Side-chain replacements in an antibody Fv modelled against a bacterial CXXX repeat peptide modification system protein

The starting design was an antibody Fv whose loops rested on a largely helical surface of a bacterial CXXX repeat peptide modification system protein. All structures and effects on binding described here came from computation, not experiment.

Target sequence: MRNQEDWKACRTCKKHGKKELVGQVTPEERDEIRFLYERKNGLLELSLTLNKLPEQELENSGLYHKLVHDISDISARFQRWWDEKSQTYRWKNVDGGSWEIDFDSCNIFLRQ

Starting design: VH: QVQLQQSGADLVRPGASVKLSCTASGFTVSEHFMHWVKQRPEQGLEWIGRIHRTLGDTKYAPKFQDKATLTADTSSNTAYLQLSSLTSEDTAVYYCGRGLNSPSWGQGTTLTVSS VL: DIVMTQSQKLMSTSVGDRVSITCKASQIVSNYVAWYQQKPGQSPKPLIYLASTRNTGVPDRFTGSGSGTDFTLTINNVQSDDLADYFCLQGYTPPSTFGAGTKLELK

Folding the sequences together gives this model.
């Protein structure tokens, strides 16, 4: 089953699916993934300021390279959380479906 | 040492699709802007587009917007160029490169589209 | 799209000469111009970026200059190994665009 980034990547191509409750995670597990999600978004927003510079200047910026690496690290930890929890909980999946989490309820949904 | 290894020459029929690969060693593909360039003898060098997988930033030249799809796979450290609805105009050598400043460009992939 | 014009397609020279290859942008590109060298059957080799900064390993006899819209690659003391095609590129605004190239050949 695809991670949340894969879900977003396929959303426009499979946008006629329904949202089905297929599981739940603990509040602690929800807090883990919410932290990763929020930190990734914060780093991406910070990168928008630097992206005003032409690519040639960014390639020579140590600050920019560190920011990109931190985003990459957070993205990998985000994907690992989905991989580990889906293996632990064995949520229902289907070809072309994707999982998503509701941070308030800790519910896991399958979107087709 | 930074190196880019591109997939081998390919011969395809019109109307088909093809996916060309560009595998890096010495750096992480997803953390850099990866560029693709097309070269034909009479048309010179044409910039197809660029992708930054980590930032989610992909841009295409207007000419290639409906022809090309750029992706990158972090686990294999490989950037991909997919070309669809191939015609004889797509016959060319395709290069990948890390950034526009980088001394590292791939060796090129010759694509031939022939009936 | 920004058009990069290399007005001379072919330039003839002799070993030891000084050669200037020009490139004109259709609109201001600041200093975001790069120069590439290409020999037959090889990938383009980046020489200069940001108009005047040499890439690592590029000999001092290659110099880049220019501002705004007019850019020049100068090769001092031309060597036989410098006989190649030369392309300018603007990296100021996507889509990035190349000049059509200038072939440098021996008289």
């Amino acid at each position: 089953m695809r991670n949340q980034e894969d879900w977003k990547a396929c959303r426009t191509c499979k946008k006629h699916g329904k949202k089905e409750l297929v599981g739940q995670v603990t509040p602690e597990e929800r807090d883990e993934i919410r932290f990763l999600y929020e930190r990734k978004n914060g780093l991406l927003e910070l990168s928008l300021t630097l992206n005003k510079l032409p690519e040639q200047e960014l390639e020579n910026s140590g600050l920019y390279h560190k920011l990109v690496h931190d985003i990459s690290d957070i993205s990998a930890r985000f994907q690992r959380w989905w991989d580990e929890k889906s293996q632990t909980y064995r949520w229902k999946n289907v070809d072309g479906g994707s999982w998503e989490i509701d941070f308030d309820s800790c519910n896991i949904f399958l979107r087709q | 040492q930074v190196q880019l290894q591109q997939s081998g020459a390919d011969l395809v029929r019109p109307g088909a699709s093809v996916k060309l690969s560009c595998t890096a060693s010495g750096f992480t593909v997803s953390e850099h802007f990866m560029h693709w360039v097309k070269q034909r003898p009479e048309q010179g060098l044409e910039w197809i587009g660029r992708i930054h997988r980590t930032l989610g930033d992909t841009k295409y030249a207007p000419k290639f917007q409906d022809k090309a799809t750029l992706t990158a796979d972090t686990s294999s450290n490989t950037a991909y160029l997919q070309l669809s609805s191939l015609t004889s105009e797509d016959t060319a050598v395709y290069y990948c490169g890390r950034g526009l400043n980088s001394p590292s460009w791939g060796q090129g992939t010759t694509l031939t589209v022939s009936s | 799209d920004i058009v990069m014009t290399q007005s001379q397609k072919l330039m003839s020279t002799s070993v030891g000469d000084r050669v200037s290859i020009t490139c004109k942008a259709s609109q201001i590109v600041s200093n975001y111009v790069a120069w590439y060298q290409q020999k037959p059957g090889q990938s383009p080799k980046p020489l200069i970026y940001l108009a005047s900064t040499r890439n690592t390993g590029v000999p001092d006899r290659f110099t880049g200059s220019g501002s705004g819209t007019d850019f020049t690659l100068t090769i001092n003391n031309v060597q036989s190994d410098d006989l190649a095609d030369y392309f300018c590129l603007q990296g100021y605004t996507p889509p990035s665009t190349f000049g059509a190239g200038t072939k440098l050949e021996l008289k």

Numbering is sequential along each chain. Heavy E31, H52, T54 and L55 gathered around target V68, while heavy F33 and H35 met target E55. Heavy N101 and light L50 lay against target Q56, and light Y32 against target P54 and E57. Each trial modified the incumbent, the best design to that point.

Trial 1 combined heavy S30E + heavy G99R + light V33L. Heavy S30 had no steady contact, heavy G99 grazed target E55 and E59, and light V33 grazed target Q56. Judged against the incumbent, the set conferred diminished predicted binding and was dropped. No reliable pose emerged, leaving the cause unresolved.

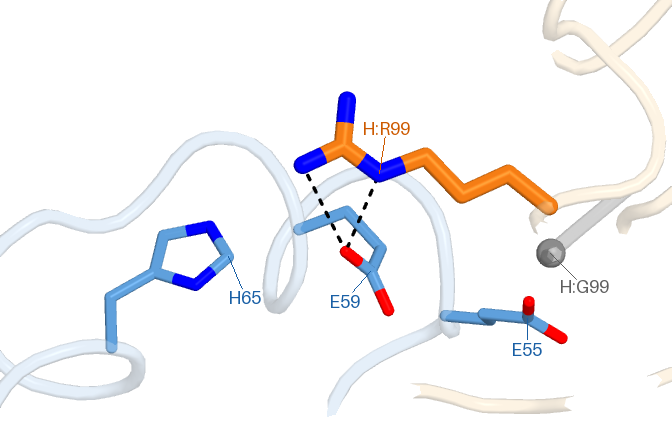
Heavy G99R near target E55, E59 and H65, with the old side chain gray, the new one orange and the target blue, as in all close-ups. The close-ups each come from a single predicted structure, whose polar contacts are dashed; only those that persist from model to model count as bonds in the text.

Trial 2 made heavy T54V + heavy T58S. The first threonine packed against target V68, I71 and S72; the second made no lasting contact. The pair seemed to enhance modelled affinity and was carried forward. Valine kept the same neighbours, and serine stayed clear of the target. Exchanging a hydroxyl for a methyl plausibly suited this mostly nonpolar patch, although neither replacement was tested alone.

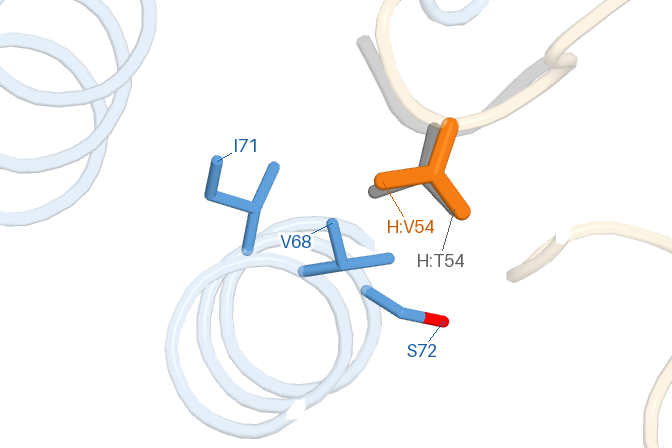
Heavy T54V beside target V68, I71 and S72.

Trial 3 introduced heavy E31S + light Y32H. The glutamate packed on target V68, H69 and S72, hydrogen-bonding to the latter two; the tyrosine lay on target P54 and Q56 and bonded to E57. The variant was predicted to bind less tightly than the incumbent and was discarded. Histidine retained the bond to target E57, but serine only brushed target V68, suggesting that the shorter heavy-chain residue cost useful contact.

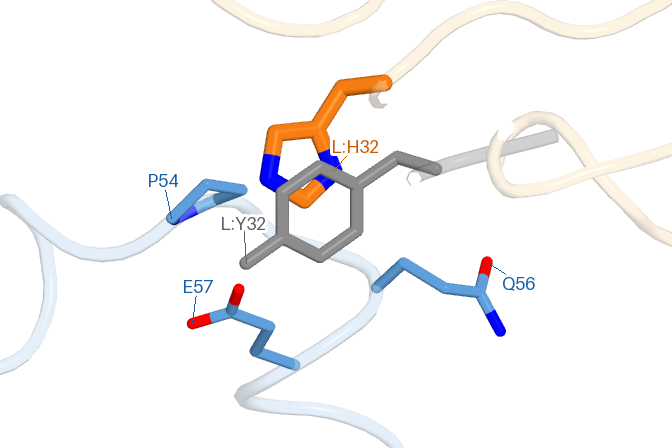
Light Y32H with target P54, Q56 and E57.

Trial 4 tested heavy N101R, replacing an asparagine that packed against and hydrogen-bonded to target Q56. Relative to the incumbent, it conferred greatly diminished predicted binding and was rejected. Arginine left target Q56 to lie against E59 and bond to N60. Despite the nearby acid, the long cationic side chain apparently fitted worse than a compact amide.

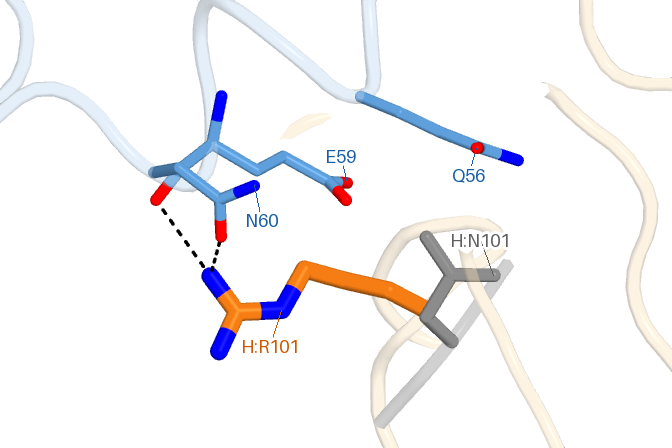
Heavy N101R among target Q56, E59 and N60.

Trial 5 made light Y92G, removing a ring that rested on target P54. The replacement seemed to enhance computed affinity and was kept. Glycine made no steady contact, but heavy N101 gained packing and a hydrogen bond with target E59. Removing the bulk may have let the Fv settle more favorably.

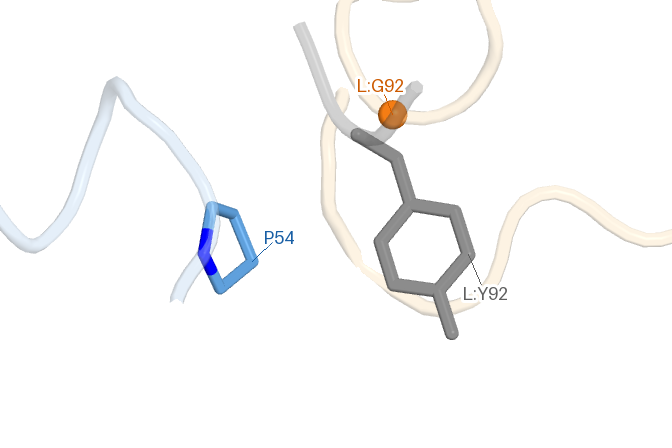
Light Y92G next to target P54.

Trial 6 tested heavy L55G. The leucine packed on target Y64 and V68, and its backbone bonded to target K8. The resulting complex was predicted to be less tightly bound than the incumbent, which stood. Glycine merely grazed target N51 and Y64, heavy H35 switched from target E55 to E59, and heavy V54 lost target S72. The leucine probably supplied hydrophobic packing that also held its neighbours in register.

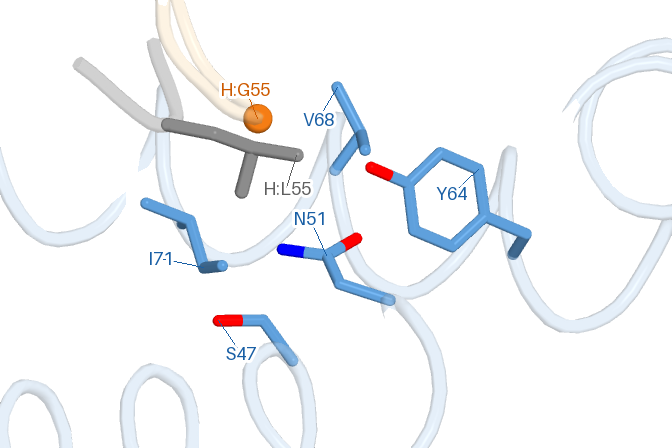
Heavy L55G with target S47, N51, Y64, V68 and I71.

Trial 7 combined heavy F33W + heavy G56R + light S30K. Only the phenylalanine had steady contacts, with target E55 and Y64. Against the incumbent, the set conferred sharply diminished predicted binding and was abandoned. No dependable pose was obtained; crowding by the larger indole was a possible but unverified cause.

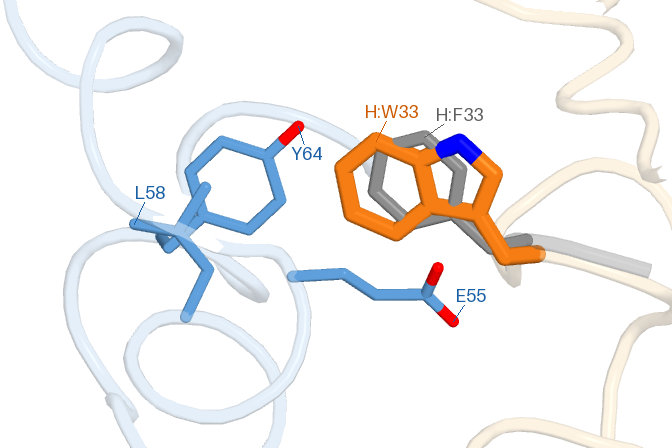
Heavy F33W near target E55, L58 and Y64.

Trial 8 made heavy H32F + heavy F33D + light Y49K. Heavy H32 brushed target H65, heavy F33 packed on target E55 and Y64, and the framework residue light Y49 brushed target N60. The combination seemed to diminish modelled affinity greatly and was dropped. Placement was again uncertain, though substituting an acid for a ring beside target E55 would be expected to sacrifice packing and add repulsion.

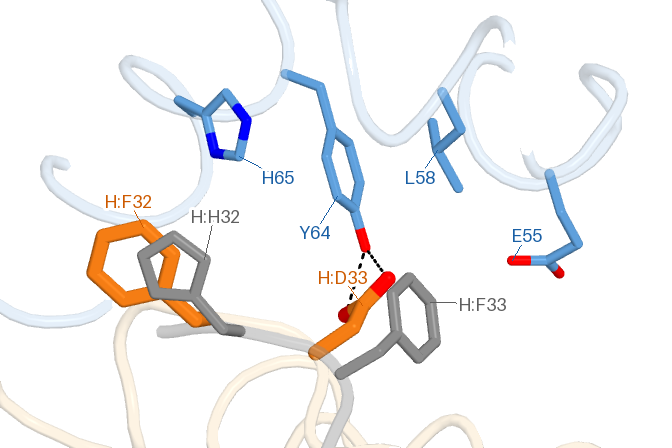
Heavy F33D + heavy H32F near target E55, L58, Y64 and H65.

Trial 9 introduced heavy H35R + light Y32M + light L50T. The histidine hydrogen-bonded to target E55, the tyrosine covered target P54 and E57, and the leucine met target Q56. The variant was predicted to bind less tightly than the incumbent and was not retained. Methionine packed on target Q56 and E57, and threonine bonded to Q56, but arginine found no steady partner. Heavy N101 also lost its bonds to target Q56 and E59, so a disrupted polar network was a likely explanation.

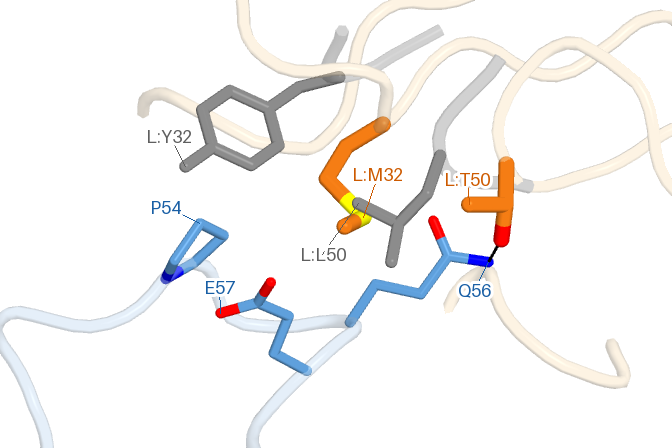
Light Y32M + light L50T with target P54, Q56 and E57.

Trial 10 combined heavy F33L + heavy V54T + light V33L. Heavy F33 lay on target E55 and Y64, heavy V54 on target V68, I71 and S72, and light V33 lacked steady contact. Compared with the incumbent, the set conferred much weaker predicted binding and was rejected. Threonine bonded to target S72 and the light L33 backbone to target Q56, but heavy L33 and H35 both moved from target E55 to E59. The aromatic ring may have helped maintain the original alignment.

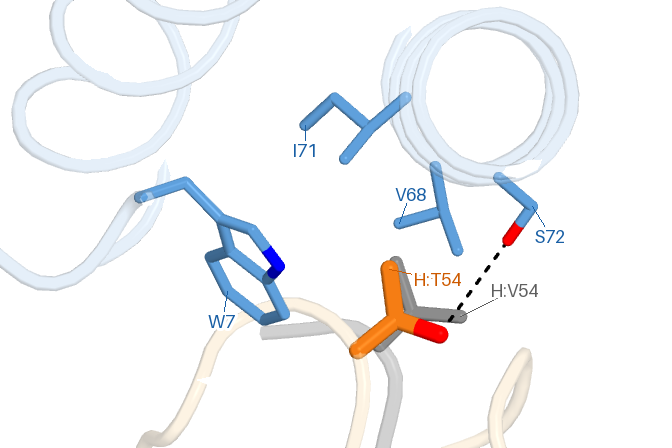
Heavy V54T with target W7, V68, I71 and S72.

Trial 11 made heavy F33Y + heavy V54T + heavy G56E. The phenylalanine and valine had the contacts just described, and the glycine had no steady partner. These replacements seemed to diminish computed affinity and were discarded. Tyrosine kept target E55 but lost Y64, threonine retained the valine's neighbours, and glutamate only skimmed target K8, K40 and L44. Heavy E31 also lost target H69. Added polarity at nonpolar contacts may have contributed.

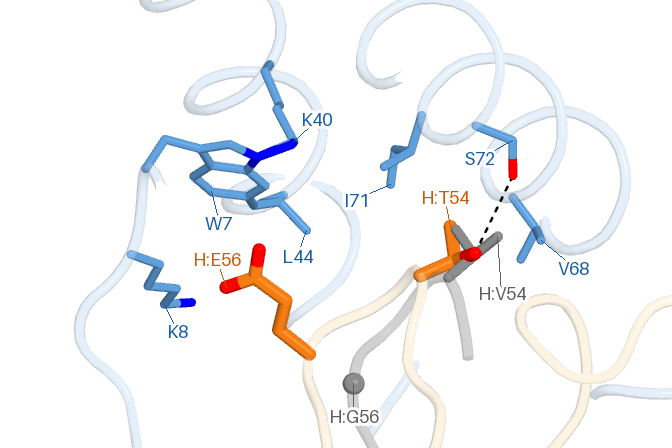
Heavy V54T + heavy G56E near target W7, K8, K40, L44, V68, I71 and S72.

Trial 12 introduced heavy H35F + heavy R50S + light Y32W. Heavy H35 hydrogen-bonded to target E55, heavy R50 formed a salt bridge with it, and light Y32 packed on target P54 and E57. The complex was predicted to be far less tightly bound than the incumbent, which remained. Tryptophan spread over target P54, Q56 and E57, and serine bonded to target E55, but phenylalanine made no lasting contact. Weaker pairing with that carboxylate, along with lost bonds from heavy L100 and N101 to target E59, probably outweighed any added packing.

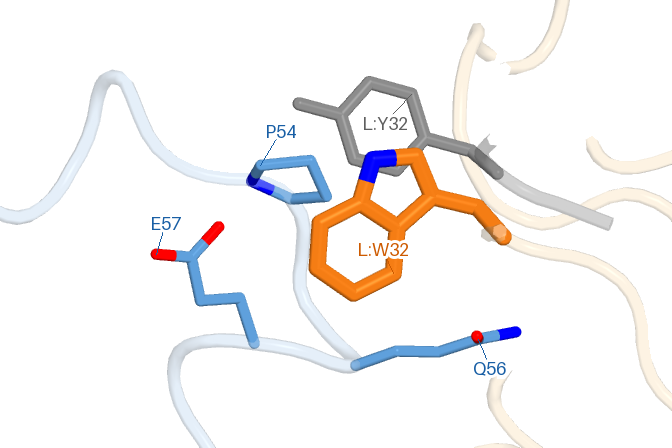
Light Y32W against target P54, Q56 and E57.

Trial 13 combined heavy F33Y + heavy L100N + light A34S. The phenylalanine touched target E55 and Y64, the leucine's backbone bonded to target E59, and the alanine had no steady contact. Judged against the incumbent, the set conferred greatly diminished predicted binding and was dropped. Without a reliable pose, contacts offered no explanation.

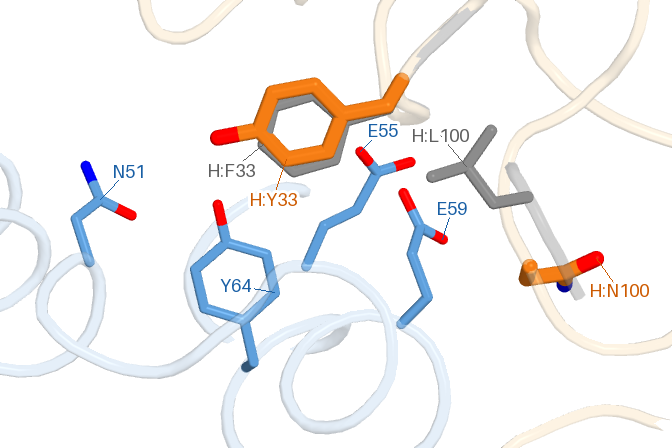
Heavy F33Y + heavy L100N near target N51, E55, E59 and Y64.

Trial 14 made heavy D57V + light L50Y. The aspartate had no steady partner, and the leucine packed on target Q56. The pair seemed to enhance modelled affinity and was carried forward. Valine packed on target S47, L48 and N51, while tyrosine stayed on target Q56 and hydrogen-bonded to its backbone and to N60. Heavy R50 gained bonds to target N51, although heavy E31 lost those to target H69 and S72. Either new side chain could have helped, one by covering a partly hydrophobic surface, the other by adding polar bonds.

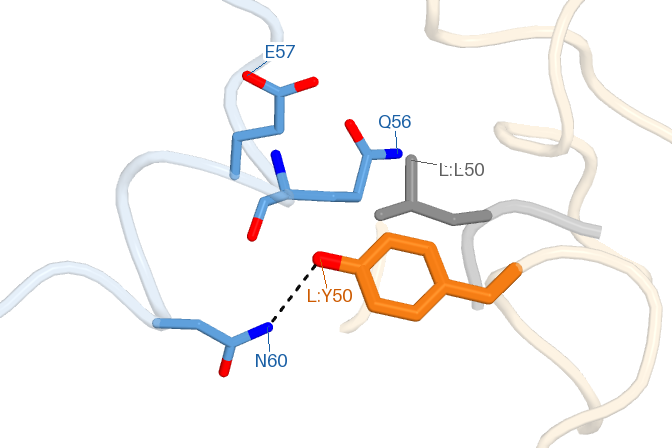
Light L50Y with target Q56, E57 and N60.

Trial 15 introduced heavy G56R + light S30K + light P95I, all at positions without steady contact. The variant was predicted to bind more tightly than the incumbent and replaced it. Arginine packed on target L44 despite the like charge of nearby K40, lysine grazed target E57, and isoleucine stayed clear. Heavy R50 exchanged its salt bridge for a bond to the target L53 backbone, the heavy L55 backbone bonded to target S47, and light P94 reached target K52. The broader footprint plausibly helped. The same arginine and lysine had appeared in trial 7, casting suspicion on heavy F33W there, although the background differed.

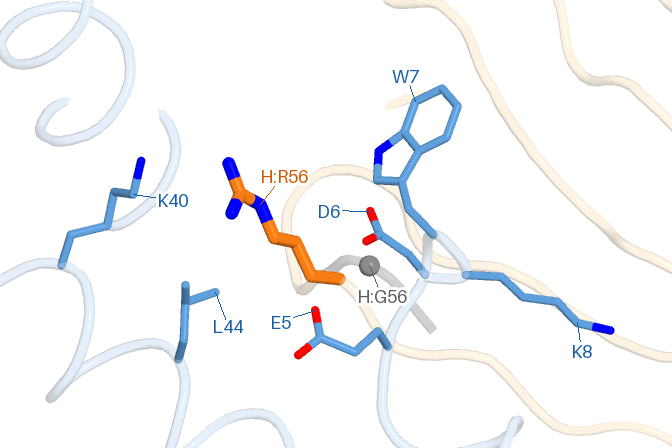
Heavy G56R near target E5, D6, W7, K8, K40 and L44.

Trial 16 tested heavy R56H + heavy K59G. The arginine lay on target L44 near K40, and the lysine on target N51. The pair conferred essentially no change in predicted binding, so the incumbent stayed. Histidine kept target L44 without the charge conflict, glycine lost target N51, and heavy R50 regained its salt bridge to target E55. Gains and losses may have cancelled.

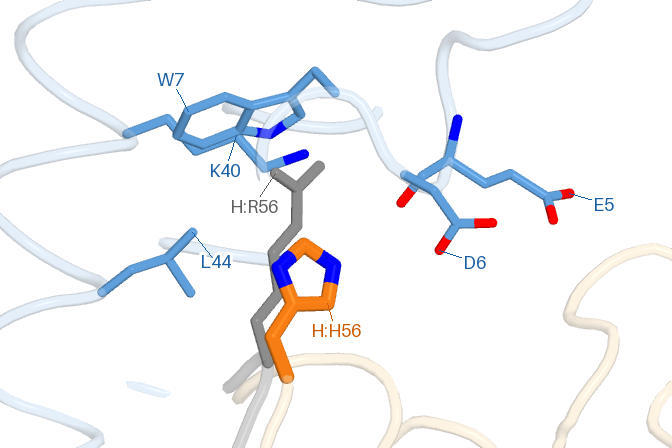
Heavy R56H near target E5, D6, W7, K40 and L44.

The best design came from trial 15 and carried heavy T54V + G56R + D57V + T58S and light S30K + L50Y + Y92G + P95I. Its interface was confidently modelled, and its predicted binding far exceeded that of the start.

Final design: VH: QVQLQQSGADLVRPGASVKLSCTASGFTVSEHFMHWVKQRPEQGLEWIGRIHRVLRVSKYAPKFQDKATLTADTSSNTAYLQLSSLTSEDTAVYYCGRGLNSPSWGQGTTLTVSS VL: DIVMTQSQKLMSTSVGDRVSITCKASQIVKNYVAWYQQKPGQSPKPLIYYASTRNTGVPDRFTGSGSGTDFTLTINNVQSDDLADYFCLQGGTPISTFGAGTKLELK

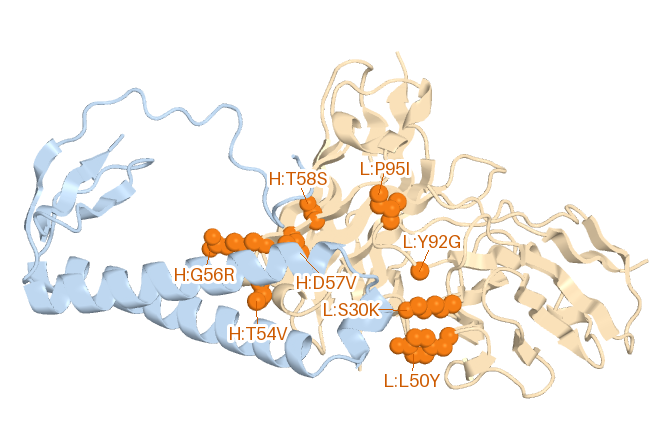
The final complex, with the target pale blue, the binder pale orange and side chains that differ from the start as orange spheres.

Overall, the predictions favored nonpolar side chains at heavy 54, 55 and 57, covering target V68, I71, Y64, L67 and L48, and a residue at heavy 56 able to reach target L44. They favored phenylalanine at heavy 33 against target E55, L58 and Y64, with heavy H35 and R50 donating hydrogen bonds to target E55 and N51, respectively. Tyrosines at light 32 and 50 suited target P54, Q56, E57 and N60, and glycine was preferred to tyrosine at light 92. The clearest changes to avoid were arginine at heavy 101 and glycine at heavy 55, each unfavorable alone. Every variant replacing heavy F33 or H35 also had weaker predicted binding, though always alongside other replacements.